Substitutions in a nanobody designed against a Micromonospora flavin reductase

Target, flavin reductase from Micromonospora (possibly a single domain): MVPADDRRRGACGRTAAPLMPHANPHLPVRPIWLCRACGHPWPCGAARLTLLVEYRGNRTALLIYLATLKEEAAAQLTELTPATPPVNLTDRFLAWARARG

Starting nanobody, numbered sequentially along the chain: QVQLVETGGGLVQAGGSLRLSCAASGRTSGIDAMAWFRQAPGTEREFVALIFRNGLPLYADSVKGRFVISRDNDKNMAYLQMNSLKSEDTAIYYCGAYPWDALLGNPFSSDSAYWGQGTQVTVSS

Here is the predicted structure of the unmutated complex.
């Protein structure tokens, strides 16, 4: 099974044609940021693989995109649970993409 | 550990209603959210609804207005009231239970979500 990603929403003409033409079911359920397919915290394993393929050769662009998503998730998760704010979102959103050096 | 048992599945005509129940047992004091996912044959599992301990619900767009999730914290139960059922609601429905660290993806925690074995819902036209 080949996952895909919808990161291109609103970014007309910025990315090449999708490397994976299938609809990507591994998208986040906002505002809780669980994967809508597997129920693991997003980005799940399948979503990470899709992103690494789509951004092959452009690690900086991937990290900028993920940092943007991390900030959105931090705000939404904090609003849902102000008494227990999320921790380690940098590891969740970014560390796996940096380690692909 | 936490064990989850789903009940209430069955065969129902389109337009009808069913109520699913999920009973949690074991170390349930650490569960902060309960959820329903479903999987139809030949498809990937998909999110249906989630409810936090404080009663705040979240729904997939495909079920908003038709399904109602609720929970009874004292009994460690979650419920899914399914109304106006359609043939595309046919699936195995799985109950999930999330400790907080599993919900937020804390990499230093060994906590993970717990899942039941599922209950079949079949909507005939």

All structures and binding outcomes here are predictions from modeled interfaces, not measurements.

1. L58V, in CDR2 of the starting nanobody, was predicted to boost binding. The leucine had rested against target P31 and I32, whereas valine touched only I32. The pose shifted, and binder F47 and L50 met I32 as binder L103 left it. The shorter side chain may have let its neighbors settle around this hydrophobic residue. The mutant became the parent.

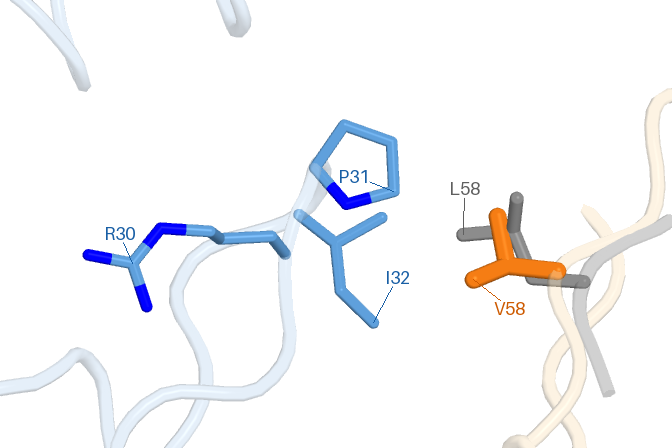
L58V beside target R30, P31 and I32, with the old side chain gray, the new one orange and target residues blue. Here and below, any dashes link polar atoms that lie close in one sampled model; some don't hold up in repeat predictions, and the text doesn't count them.

2. L103F, in CDR3, greatly underperformed the parent in silico. Phenylalanine kept the leucine's contact with target L34, but the nanobody moved, parting binder W100 from target T81 and binder L104 from target L77. The ring was probably too bulky for the site, and leucine was retained.

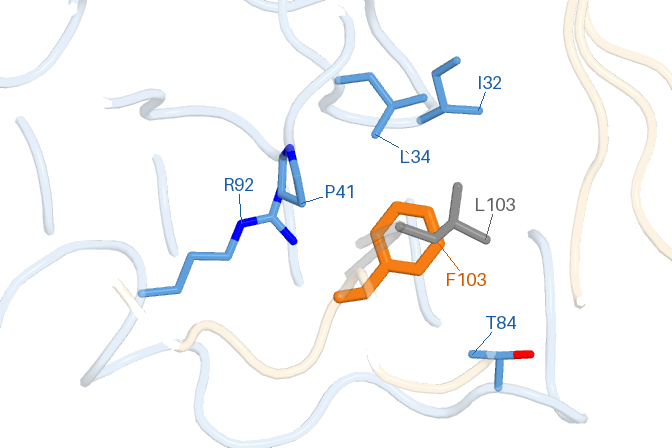
L103F with target I32, L34, P41, T84 and R92, the parent overlaid on the mutant's pose.

3. F52Y+P107T was predicted to weaken binding. In CDR2, tyrosine extended the phenylalanine's contact with target I32 to L80 and T81. In CDR3, however, the proline had lain against target P41 and C44, while threonine only grazed target N88. Binder L104 also lost target L77. The CDR3 losses may have outweighed the gain, but the substitutions were not tested separately. Neither was kept.

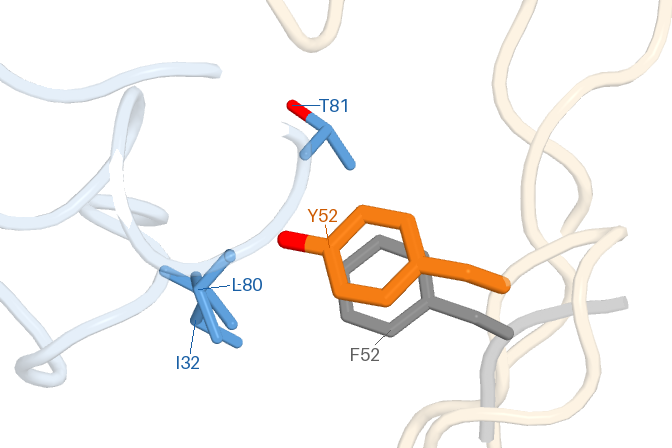
F52Y near target I32, L80 and T81.

4. N106G was predicted to diminish binding sharply and was discarded. The CDR3 asparagine had hydrogen-bonded to target R48, and glycine merely brushed target V87 and N88. As the pose changed, binder P107 lost target P41 and binder F108 lost R48. In this parent, the asparagine appeared to hold its stretch of loop in place.

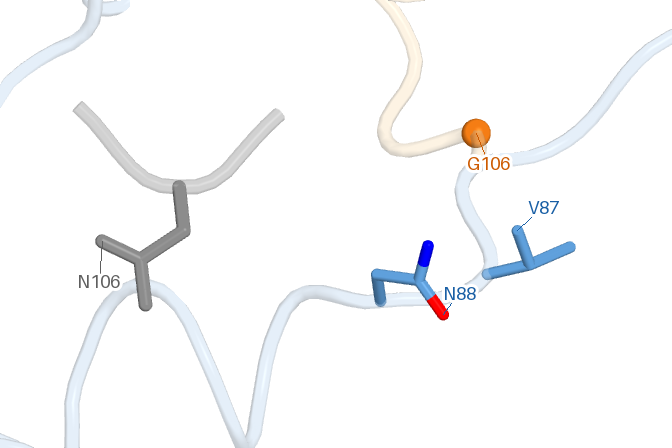
N106G beside target V87 and N88, the parent overlaid on the mutant's pose.

5. F52I+L104V outperformed the parent in silico and replaced it. Binder position 52 exchanged target I32 for L80, a good nonpolar partner for isoleucine. At binder position 104, contact with target L77 gave way to a backbone hydrogen bond with target R92. Binder V58 reached target P31, and binder N106 and P107 engaged target N88, although P107 and F108 left target P41 and R48. The smaller side chains may have eased the fit, but their separate shares are unknown.

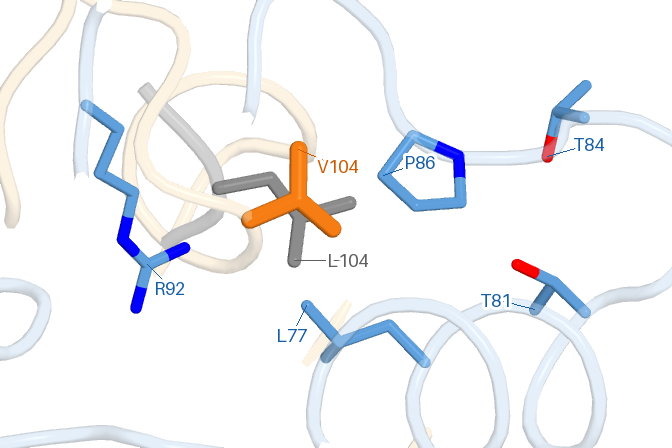
L104V among target L77, T81, T84, P86 and R92.

6. Binding was predicted to weaken with A102F+V104T. The alanine had only skirted target L34 and P41, while phenylalanine pressed against both and against H40. Threonine traded the valine's bond to target R92 for contact with target T84 and a main-chain bond to target V87. Elsewhere, binder I52, N106 and P107 lost target L80, N88 and D91, respectively. The new contacts seemingly did not repay those losses, and the parent stood.

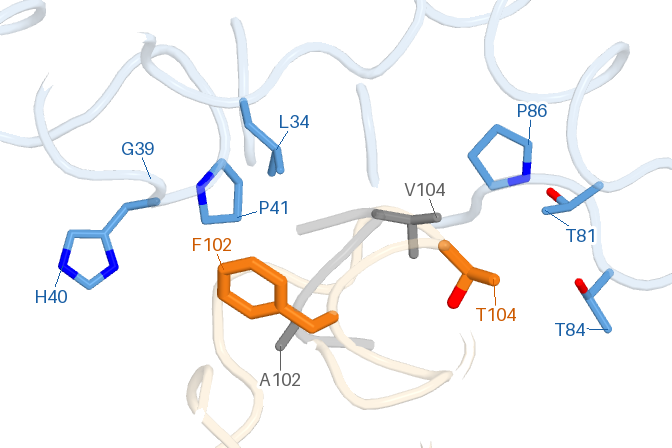
A102F+V104T with target L34, G39, H40, P41, T81, T84 and P86.

7. L50F+Y98K+P107L+F108Y fell far below the parent in silico. Binder F50 added target L34 to its contact with I32. Binder Y98 had leaned on L34 and hydrogen-bonded to the backbone of target G39, but lysine scarcely reached G39. Binder position 107 moved from target N88, D91 and R92 to H40 and P41, and position 108 lost its hold on N88 and D91. With so much disturbed, no single substitution could be blamed, and none was kept.

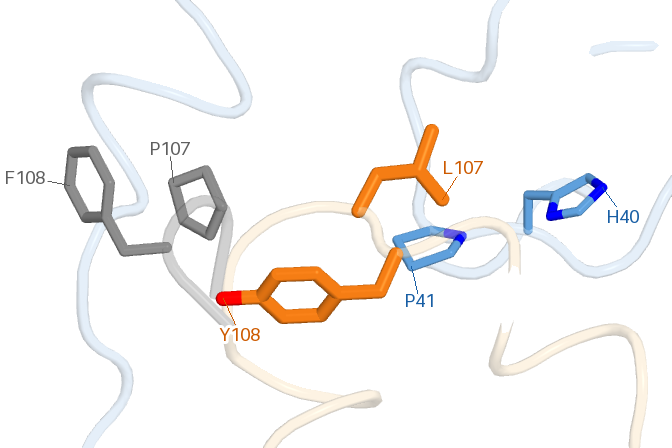
P107L and F108Y with target H40 and P41, the parent overlaid on the mutant's pose.

8. W100E was predicted to weaken binding greatly. The CDR3 tryptophan had covered target T81 and T84, whereas glutamate found no steady partner. Binder N106 and P107 also let go of target N88 and D91. This parent apparently relied on the broad indole ring, perhaps partly to support the rest of the loop, and W100 stayed.

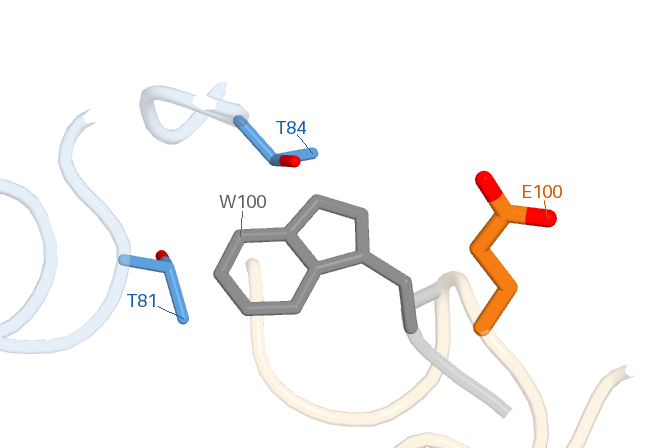
W100E beside target T81 and T84.

9. Y98D underperformed by a wide margin in silico and was rejected. The mutant could not be placed on the target with confidence, so its contacts are unknown. A short, negatively charged aspartate would be expected neither to cover target L34 nor to reproduce the tyrosine's hydrogen bond to the backbone of target G39.

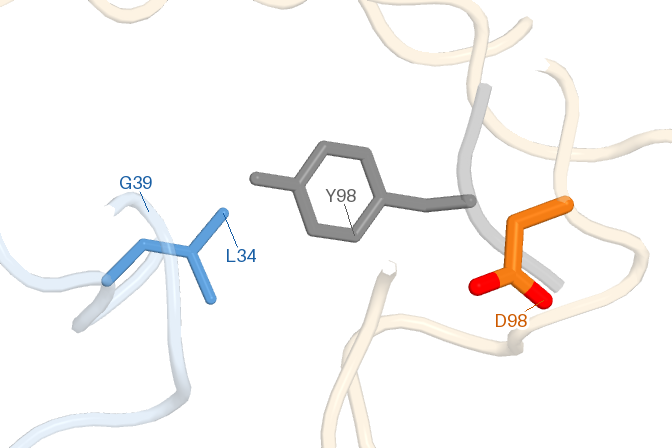
Y98D with target L34 and G39.

10. For G105L, the prediction was a steep drop in binding. The CDR3 glycine had made only glancing contact with target P41 and R92. Leucine met target V87 in a shifted pose, and although new hydrogen bonds appeared, those from binder V104 to target R92 and binder N106 to target N88 broke. The loop may need glycine's small size or backbone freedom here, and the glycine was kept.

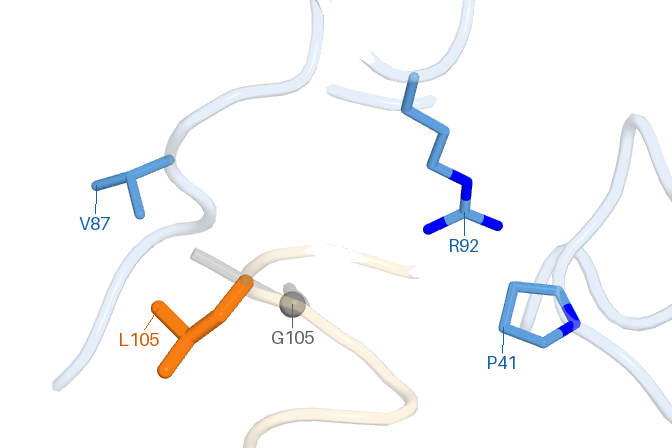
G105L near target P41, V87 and R92.

11. L50Y was predicted to diminish binding severely. Locally it looked attractive: the CDR2 leucine had touched only target I32, while tyrosine also met target V29 and hydrogen-bonded to the backbone of R30 and I32. Yet binder N106, P107 and F108 all lost contacts with target N88 or R92. The larger ring may have unsettled the seating of CDR3, so that a local gain came at a greater cost elsewhere. Leucine remained.

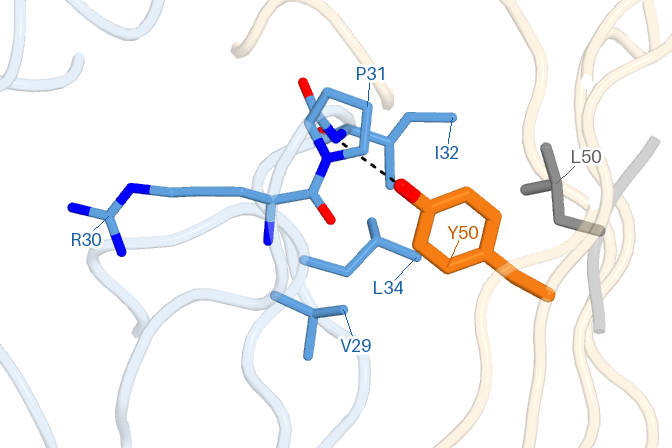
L50Y against target V29, R30, P31, I32 and L34.

12. L103N+V104T+G105E+N106K heavily underperformed in silico and was dropped. No reliable pose emerged. The parent had used this CDR3 stretch to touch target L34 and to hydrogen-bond to target R92 and N88. Making it wholly polar or charged plausibly removed a hydrophobic contact and altered the loop's shape, although the individual effects could not be separated.

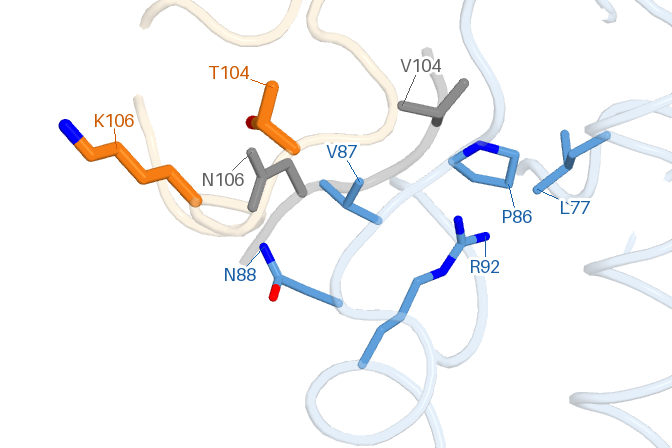
V104T and N106K with target L77, P86, V87, N88 and R92, the mutant overlaid on the parent's pose.

13. V58G+Y98L+L103F+F108L was predicted to weaken binding drastically, and the parent was unchanged. This mutant also lacked a dependable pose. The replaced residues had contacted target P31, L34, G39, N88 and D91, spanning much of the site. L103F had already fared poorly alone, and leucine at binder position 98 had no side-chain donor for G39, so several causes were possible.

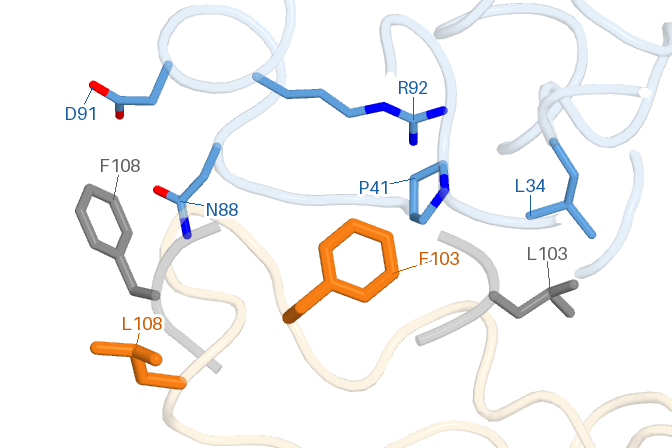
L103F and F108L with target L34, P41, N88, D91 and R92, the mutant overlaid on the parent's pose.

14. L56K+P57T+N106G+A113I was predicted to strengthen binding and became the parent. In CDR2, L56 had only grazed target L80. Lysine lay along it and hydrogen-bonded to the backbone of target E79, a use of both its aliphatic stem and its amino group. Binder I52 gained target T81, and binder N54 bonded to the L80 backbone. In CDR3, I113 reached target H40, which alanine had not. Binder position 57 made no steady contact before or after, and positions 106 to 108 released target N88 and D91. The new contacts may explain why N106G, so costly in mutant 4, was tolerated, but no substitution could be credited alone.

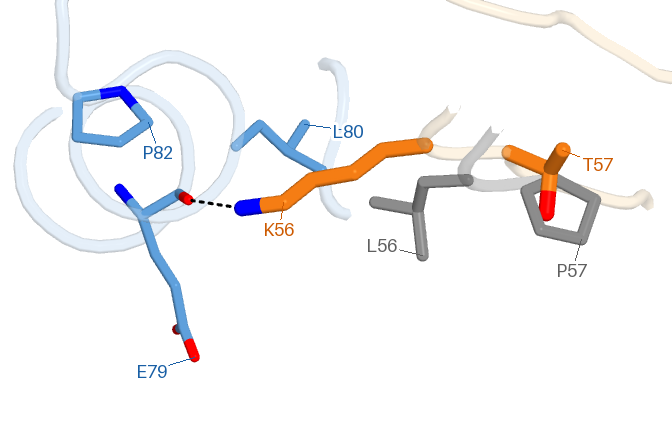
L56K and P57T beside target E79, L80 and P82.

15. W100E+P107Y left predicted binding about the same and was not adopted. Glutamate lost the tryptophan's contact with target T84, and binder position 107 had no steady partner as either residue. Binder K56 gained a bond to the backbone of target L80, and binder L103 met target L34. Given mutant 8, either this parent depended less on W100 or P107Y compensated in a way the contacts did not reveal.

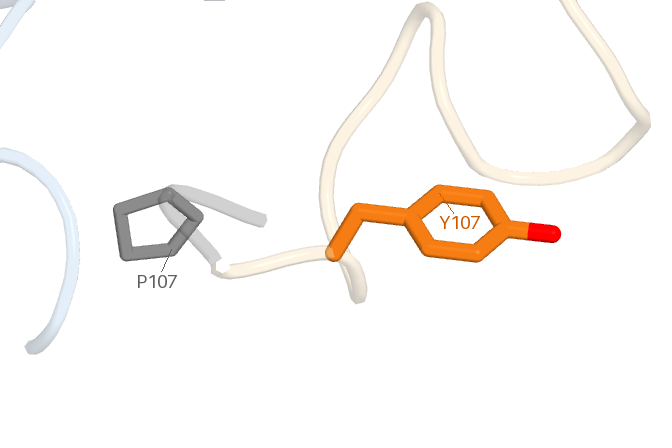
P107Y, with the parent overlaid on the mutant's pose and no target residue close enough to draw.

16. W100N+I113F underperformed in silico and was set aside. Asparagine lost the tryptophan's contact with target T84, though binder V104 picked up that residue and a main-chain bond to target V87. Phenylalanine touched target G39 as well as H40. Since W100 had been replaced without net cost in mutant 15, its loss was not necessarily the cause, and the contacts left the decline unexplained.

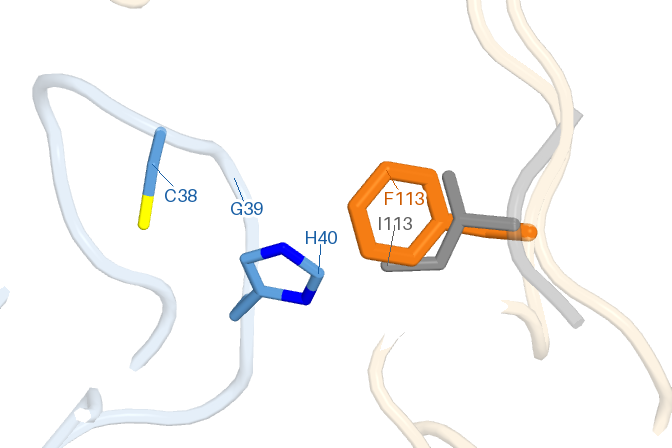
I113F next to target C38, G39 and H40.

17. P107Q made no appreciable difference to predicted binding, and proline was retained. Neither residue touched the target steadily, although binder V104 gained a main-chain bond to target V87. Position 107 had belonged to the interface in earlier parents, but now appeared free to vary.

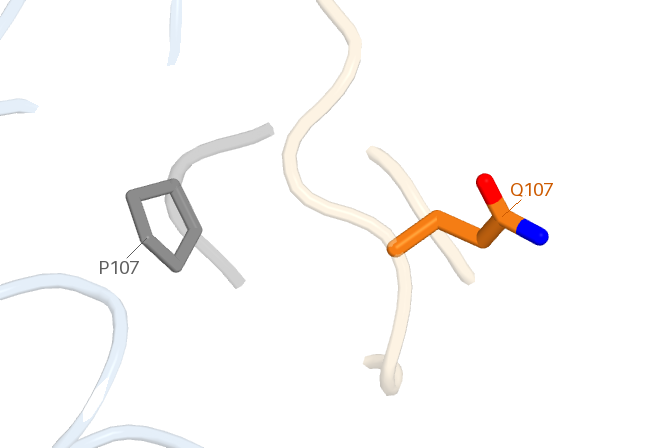
P107Q, with the parent overlaid on the mutant's pose and no target residue within drawing range.

18. Y98F was predicted to diminish binding greatly and was not kept. Phenylalanine still rested on target L34, but lost both the contact with target G39 and the hydrogen bond to its backbone. Because the two side chains differ only by a hydroxyl group, this mutant gave the clearest evidence that the bond mattered.

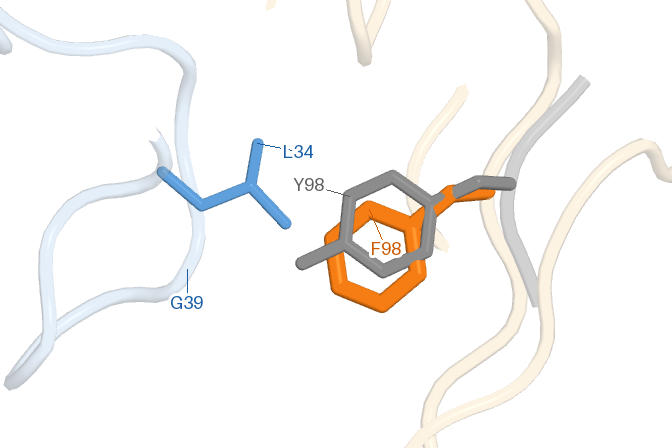
Y98F beside target L34 and G39.

19. Y98R was predicted to weaken binding, though less than Y98F. Arginine preserved the contact with target L34 and the bond to the G39 backbone, and reached target P41. It no longer lay against G39, however, and binder I52 lost target T81. A hydrogen-bond donor thus seemed to do part of the job, with tyrosine's rigid ring giving the better fit. The parent was retained.

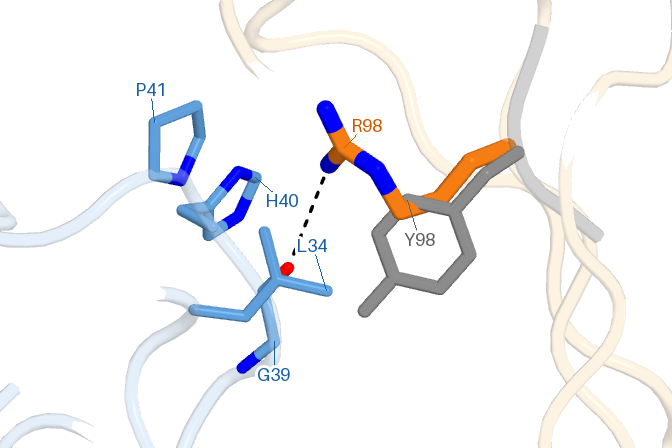
Y98R with target L34, G39, H40 and P41.

The best design was mutant 14, which carried F52I+L56K+P57T+L58V+L104V+N106G+A113I. It far outperformed the starting nanobody in silico, and its interface was modeled with confidence.

Final sequence: QVQLVETGGGLVQAGGSLRLSCAASGRTSGIDAMAWFRQAPGTEREFVALIIRNGKTVYADSVKGRFVISRDNDKNMAYLQMNSLKSEDTAIYYCGAYPWDALVGGPFSSDSIYWGQGTQVTVSS

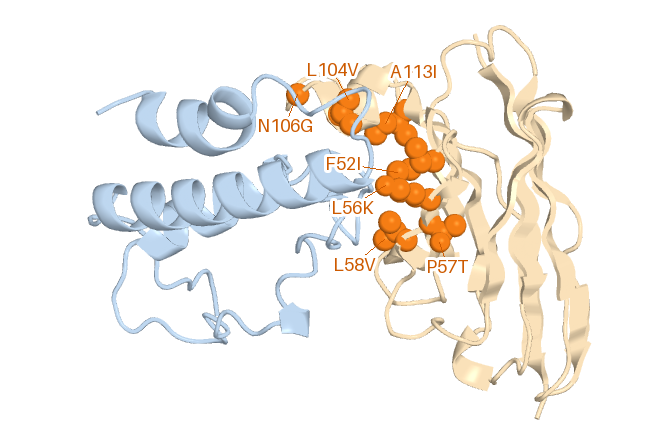
The whole final complex, with the target pale blue, the binder pale orange and the side chains that differ from the start as orange spheres.

The predictions favor a binder that combines compact hydrophobic contacts with hydrogen bonds to the backbone of the target's loops. Binder position 98 was the most exacting: it should be tyrosine, which covers target L34 and bonds to G39. Around target P31 and I32, the preferred side chains are modest and aliphatic, as in binder L50, V58 and L103. At target E79 to T81, the favored combination is nonpolar I52 with the donors N54 and K56. Binder W100 on target T84 and I113 on target H40 complete the CDR3 contacts, although the need for tryptophan depended on context. The untested framework residues F37, E44 and F47 meet target G39, P25, and V29 with R36, respectively, and F47 adds a main-chain bond to R36.

The predictions argue against aromatic rings at binder positions 50 and 103, a bulky replacement for G105, a wholly polar stretch from 103 to 106, and above all the loss of a long hydrogen-bond donor at 98. Position 107 appears permissive once it has left the interface. Extra contacts at one residue are best judged by what the rest of the binder gives up to make them.